Scientist: What is the target, and where does the binder sit on it?

Colleague: It is a bacterial protein containing a putative restriction endonuclease domain. The site spans helix, strand and loop residues, both hydrophobic and charged. All structures and binding outcomes here are computed predictions, with nothing measured experimentally.

Scientist: The target sequence is: MSMSSQARYRQPDPEPSQDGIIHFSGVSWDDYERLLVMRGDHSAPRIAYLEGEVEIMSPSQTHESIKSLIGCLVETYCLERDIVFSTYGSWTLMDKARNRGAEPDECYVFGTEAAERPHLAIEVVWTHGRIDKLEIYRQLGVAEVWYWRQGLIQPYCLRGERYEPVSESQVLPGLDLPLLMRFIDEPTTSQAIRGYRDALRGDERG

The starting design, a 68-residue minibinder, is: MELFDEDFFREHLDEEEFEEAMKLNENAEFFEELAKRNGFKDYEDFAEFMGSLSGGELPYQRFKKKLR

Here is the predicted structure of the unmutated complex.
Amino acid sequence: MSMSSQARYRQPDPEPSQDGIIHFSGVSWDDYERLLVMRGDHSAPRIAYLEGEVEIMSPSQTHESIKSLIGCLVETYCLERDIVFSTYGSWTLMDKARNRGAEPDECYVFGTEAAERPHLAIEVVWTHGRIDKLEIYRQLGVAEVWYWRQGLIQPYCLRGERYEPVSESQVLPGLDLPLLMRFIDEPTTSQAIRGYRDALRGDERG
Amino acid sequence: MELFDEDFFREHLDEEEFEEAMKLNENAEFFEELAKRNGFKDYEDFAEFMGSLSGGELPYQRFKKKLR
């Protein structure tokens, strides 16, 4: 009798920091829209849809904290470099003809002109879901998507109809992502913001 | 299927809230079917689950509080 192999079958630890994720199949576009009505104007749970597949995600406090911090650092950079931006949060991005929709953790439009889609979407990968968000975003026309995973930000830039990983942001040229990432682990958000701002002002002096 | 009594809500909600509640009624049979297909007992079970994910009151919870 192999008791040790069955003993390895355990429930995950009930950590409050994990995202809640559930997946449905066989969901029509009209049904996806009904799910959005059921959720209402709230930013959670977030709902993603791709060709009949739905993912509903309840972000943990840890997920939201990481998202908020990355957003604060991006906004700090924009302010220090006089970059005009508007933030749109978990904007529900949809296209019925392309049978897809998603709600990013955070997103931005840069400049003063109205945009049909954000220029930058930020995705925190704290708990793995089943739907590939890049597959959704590429046909929605989101110019750049940042994935945060395990402390690192990987930008993906839309080239034609496919995302390519890039080492430097194309929508925020001149942004030093390694520098920004050094402040993600600061003990408080205000210390992260202040430290990054000071570093950005040091770099300007030259 | 009617989750929320139309006559009662017409008397007790403003027009905007009433129309929102009636959208939930219009969608009720669909949600009942979706819920059962995906392991929930019924629509109310699924709606309570969705509310638990939001950290706040979704439309279903808000209108449920107004029932007699």
């Amino acid at each position: 009798m192999s008791m040790s192999s069955q003993a390895r079958y355990r429930q995950p630890d009930p950590e409050p920091s994990q995202d809640g994720i559930i997946h449905f199949s066989g969901v029509s576009w009209d049904d996806y829209e009904r799910l959005l009505v059921m959720r209402g104007d709230h930013s959670a749970p977030r709902i993603a849809y791709l060709e009949g597949e739905v993912e509903i995600m309840s972000p943990s406090q840890t997920h939201e904290s990481i998202k908020s911090l990355i957003g604060c650092l991006v906004e700090t950079y924009c302010l220090e470099r006089d970059i005009v931006f508007s933030t749109y949060g978990s904007w529900t991005l949809m296209d019925k003809a392309r049978n897809r929709g998603a709600e990013p953790d955070e997103c931005y439009v840069f400049g003063t002109e109205a945009a049909e889609r954000p220029h930058l979407a930020i995705e925190v990968v704290w708990t793995h879901g089943r739907i590939d968000k890049l597959e959704i975003y590429r046909q929605l026309g989101v110019a750049e998507v940042w994935y945060w995973r395990q402390g690192l930000i990987q930008p993906y830039c839309l080239r034609g109809e496919r995302y390519e990983p890039v080492s430097e942001s194309q929508v925020l040229p001149g942004l030093d992502l390694p520098l920004l990432m050094r402040f993600i682990d600061e003990p408080t958000t205000s210390q992260a913001i202040r430290g990054y701002r000071d570093a950005l002002r040091g770099d300007e002096r030259g | 299927m009617e989750l929320f009594d139309e006559d009662f809500f017409r008397e007790h909600l403003d027009e905007e809230e009433f129309e929102e509640a009636m959208k939930l009624n219009e969608n009720a049979e669909f949600f009942e079917e979706l819920a059962k297909r995906n392991g929930f007992k019924d629509y109310e079970d699924f709606a309570e689950f969705m509310g638990s994910l939001s950290g706040g009151e979704l439309p279903y919870q808000r209108f449920k509080k107004k029932l007699r």

Is the replacement F30W predicted to be deleterious to binding?

Colleague: No, it comes out neutral. Phe30, in the binder's second helix, lies against target Asp31 and Arg34, while tryptophan keeps only Arg34. The larger ring seems to offer no advantage, so phenylalanine stays.

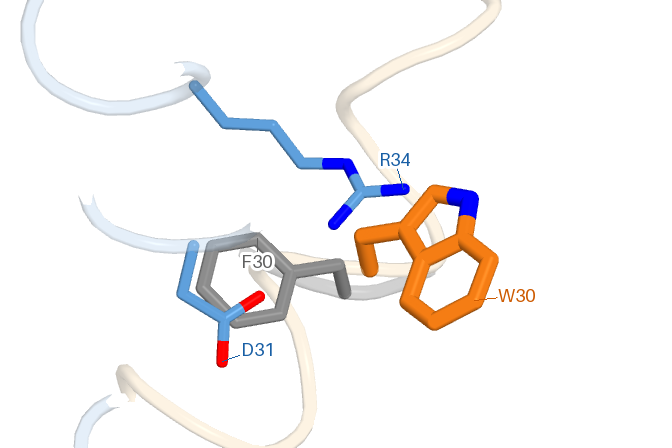
F30W beside target Asp31 and Arg34, with the old side chain gray, the new one orange and target residues blue. Only one of the repeated predictions is pictured each time, with dashes for its possible hydrogen bonds; the text goes by what most predictions agree on, which may be fewer bonds.

Scientist: Would you expect P59Q to bind more poorly than the starting design, or not?

Colleague: Yes, predicted binding is poorer. Pro59, in the binder's fourth helix, rests against target Arg39 and Gly40. With glutamine the binder cannot be placed reliably, so its new contacts are unknown.

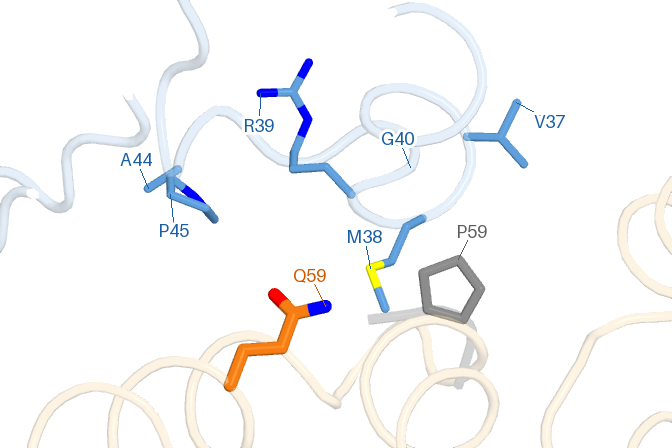
P59Q laid onto the earlier pose, near target Met38, Arg39 and Gly40.

Scientist: Is P59A a predicted upgrade?

Colleague: No, it's a downgrade, and again the bound arrangement is uncertain. Since both a long polar side chain and a small nonpolar one fall short, proline's rigid ring may be what suits target Arg39 and Gly40. The binder keeps Pro59.

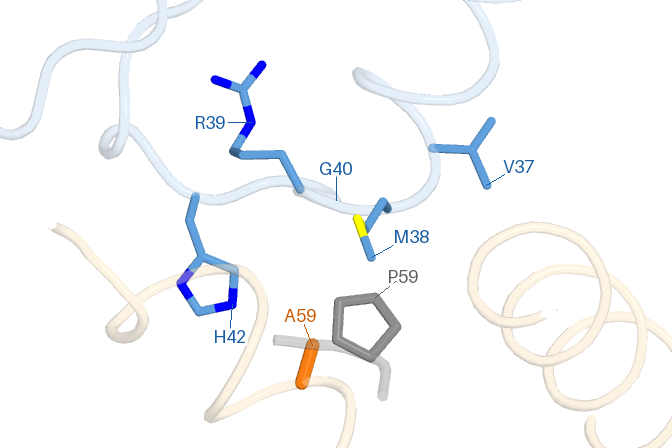
P59A laid onto the earlier pose, near target Arg39, Gly40 and His42.

Scientist: Would L34F be expected to raise or lower binding?

Colleague: Raise it, by a lot. Leu34, in the binder's second helix, has no steady target contact, whereas phenylalanine reaches target Phe24. Binder Ser54 also gains a hydrogen bond to the backbone of target Ala44. The ring probably covers hydrophobic surface that leucine misses. This becomes the best design so far.

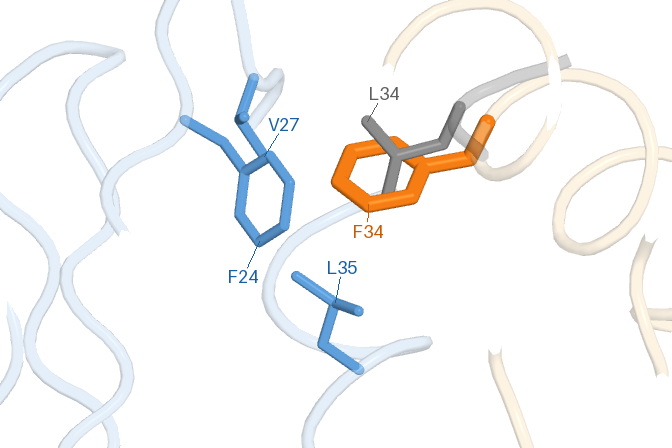
L34F with target Phe24, Val27 and Leu35.

Scientist: On that background, would F31K strengthen the binder's grip?

Colleague: No, the modelled grip is far weaker. Phe31, in the same binder helix, sits against target Arg34 and Met38, and the lysine variant has no dependable placement. Putting a positive charge beside arginine and methionine is probably costly, so lysine is dropped.

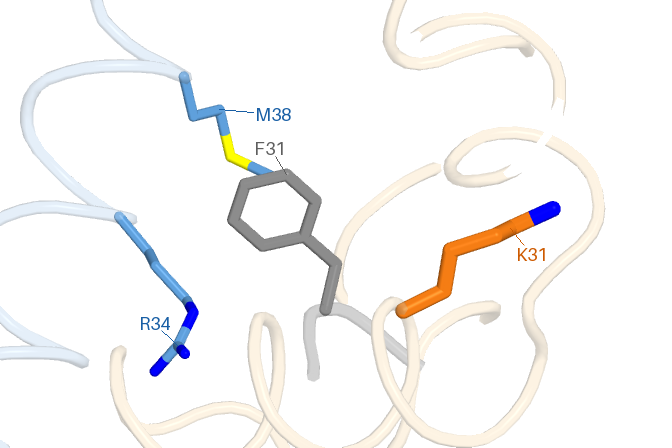
F31K laid onto the earlier pose, beside target Arg34 and Met38.

Scientist: Is L53P deleterious?

Colleague: Yes, severely so in the prediction. Leu53, in the binder's third helix, contacts target Pro45 and Ser58, and its backbone hydrogen-bonds to that serine. With proline, no trustworthy complex emerges. Proline lacks an amide hydrogen and tends to distort helices, which could disturb both kinds of contact. Leucine stays.

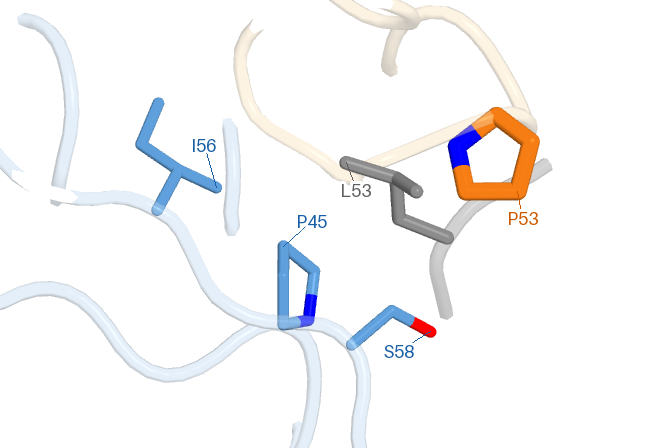
L53P laid onto the earlier pose, with target Pro45, Ile56 and Ser58.

Scientist: In your opinion, does K23I bind more poorly than the best design so far?

Colleague: Yes, it is predicted to bind far more poorly. At binder position 23, in the second helix, lysine and isoleucine both just graze target Val37, and the variant even gains a salt bridge from binder Arg37 to target Asp31. The contacts don't explain the loss. Lysine is retained.

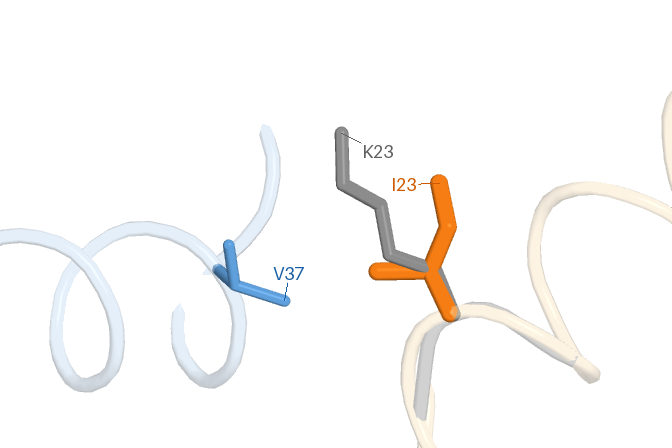
K23I beside target Val37, with the old binder laid onto the new pose.

Scientist: Is F30H an upgrade?

Colleague: Yes, it's a predicted upgrade. In this background, phenylalanine and histidine both lie against target Arg34 alone, so the contacts give no clear reason. Given the neutral result for tryptophan, a smaller, more polar ring may suit this charged patch. His30 joins Phe34 in the best design so far.

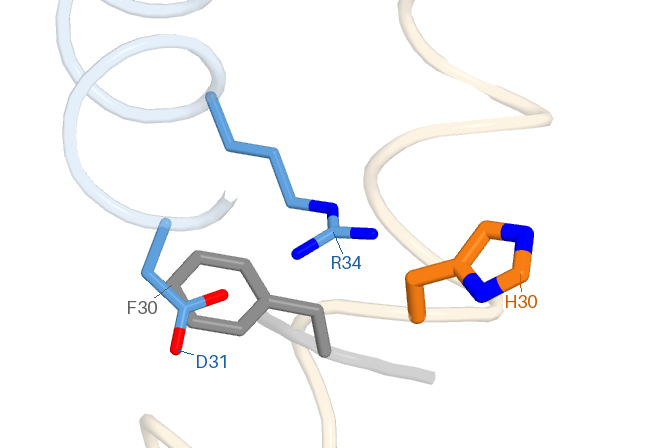
F30H with target Asp31 and Arg34.

Scientist: Should N38F raise or lower binding?

Colleague: Neither; computed binding is about unchanged. Asn38, in the binder's second helix, already touches target Phe24, and phenylalanine does the same. A ring here finds no new partner, and the replacement is not carried forward.

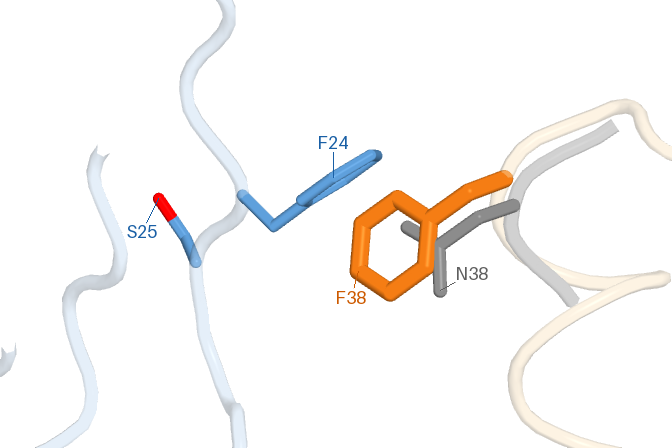
N38F with target Phe24 and Ser25.

Scientist: Would L58D tighten the hold on the target?

Colleague: No, it greatly loosens the predicted hold. Leu58, in a binder loop, leans on target Arg39 and His42. With aspartate the binder shifts, and this residue only brushes target Phe24. Binder Asn27 also loses its contacts with target Arg34 and Val37, including a hydrogen bond to the arginine's backbone. Nonpolar packing seems more useful here than an opposite charge, so leucine stays.

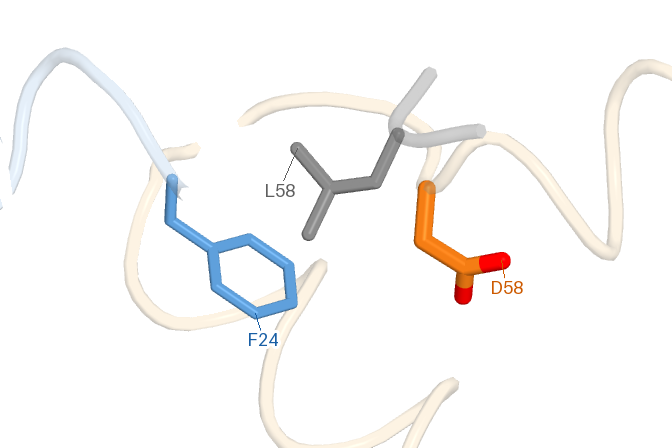
L58D near target Phe24, with the old binder laid onto the new pose.

Scientist: Does H12N harm binding?

Colleague: Yes, it is predicted to be harmful. Position 12 is in the binder's first helix, where neither residue contacts the target steadily, so the interface offers no explanation. Histidine is kept.

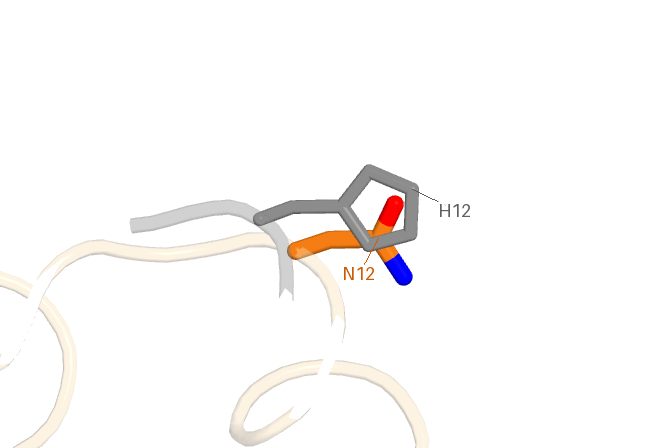
H12N, with no target residue close enough to be drawn.

Scientist: What is your view of F31I: poorer binding, or not?

Colleague: No, it is predicted to bind far more strongly. Before this step, binder Phe31 touches target Asp31, Arg34, Leu35 and Met38; isoleucine keeps just Arg34 and Met38. Meanwhile binder Phe34 gains target Leu35, and binder Lys23 settles against target Val37. There are losses too: binder Asn27 gives up target Val37 and its hydrogen bond to target Arg34, and binder Met50 leaves target Met38.

Taken with the lysine result, this suggests that the position needs a hydrophobic side chain, and that a compact one lets its neighbors fit better. This is now the best design so far.

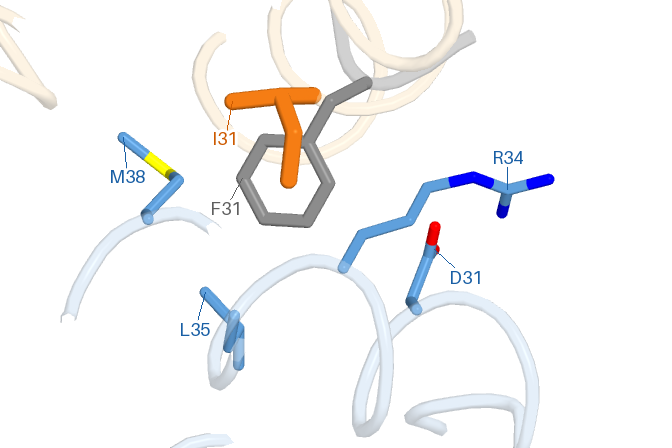
F31I with target Asp31, Arg34, Leu35 and Met38.

Scientist: Is S54T an upgrade over that?

Colleague: No, it's a predicted downgrade. Ser54, in the binder's third helix, hydrogen-bonds to the backbone of target Ala44. Threonine touches target His42 instead, and binder Leu58 loses target Arg39 and His42. Binder Asn27 regains its lost contacts and binder Ile31 reaches target Leu35, apparently without compensating. The extra methyl may crowd the target loop, so serine stays.

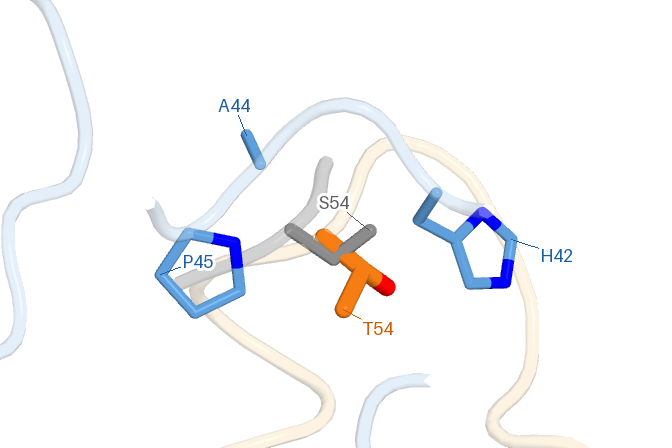
S54T with target His42, Ala44 and Pro45.

Scientist: Would M50D be expected to raise or lower binding?

Colleague: Lower it, sharply. Met50, in the binder's third helix, rests against target Ile56, while the aspartate variant cannot be positioned with confidence. A short, charged side chain is probably a poor partner for that hydrophobic strand residue. Methionine remains.

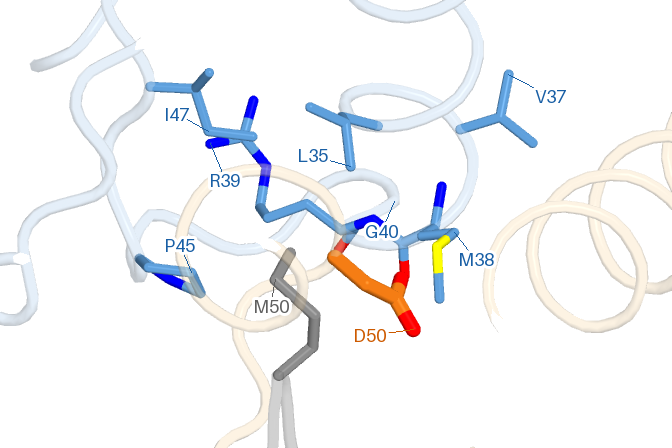
M50D laid onto the earlier pose, near target Met38, Pro45 and Ile47.

Scientist: Would L53D strengthen the grip?

Colleague: No, the predicted grip is much weaker. Binder Leu53 holds target Pro45 and Ser58, but aspartate makes no lasting contact. The binder shifts, its Lys23, Ser54 and Leu58 parting from target Val37, Ala44 and Arg39, respectively. Together with the proline result, this suggests a need for a nonpolar residue that sits comfortably in a helix.

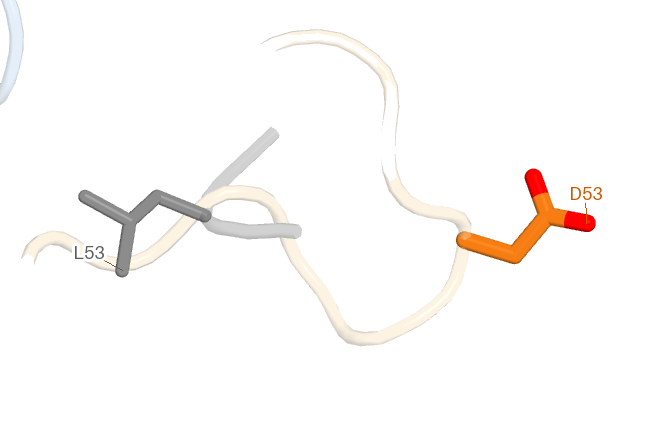
L53D, with the old binder laid onto the new pose and no target residue close enough to be drawn.

Scientist: Which design is best overall?

Colleague: The one carrying L34F, F30H and F31I. Its predicted binding is far better than that of the starting design, and its interface is modelled with confidence.

Its sequence is: MELFDEDFFREHLDEEEFEEAMKLNENAEHIEEFAKRNGFKDYEDFAEFMGSLSGGELPYQRFKKKLR

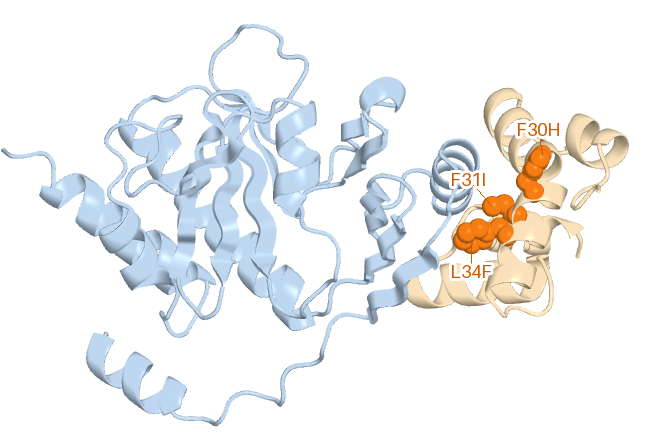
The final complex, with the target pale blue, the binder pale orange and side chains that differ from the start as orange spheres.

Scientist: So what does this target want from a binder?

Colleague: On the binder's second helix, the predictions favor an aromatic ring at 34 against target Phe24, Val27 and Leu35, a compact hydrophobic residue at 31 against target Arg34 and Met38, and histidine at 30 beside that arginine. Further along the binder, they favor Met50 against target Ile56, Leu53 against target Pro45 and Ser58, and a small Ser54 bonding to the backbone of target Ala44. Binder Leu58 and Pro59 cover the target's Arg39, Gly40 and His42.

They disfavor lysine at binder position 31, aspartate at 50, 53 or 58, proline at 53 and threonine at 54, and they support keeping binder Pro59 and, for less clear reasons, His12 and Lys23. Extra aromatic bulk at binder positions 30 and 38 brings no predicted gain; it appears to pay where it reaches hydrophobic surface that the smaller residue misses.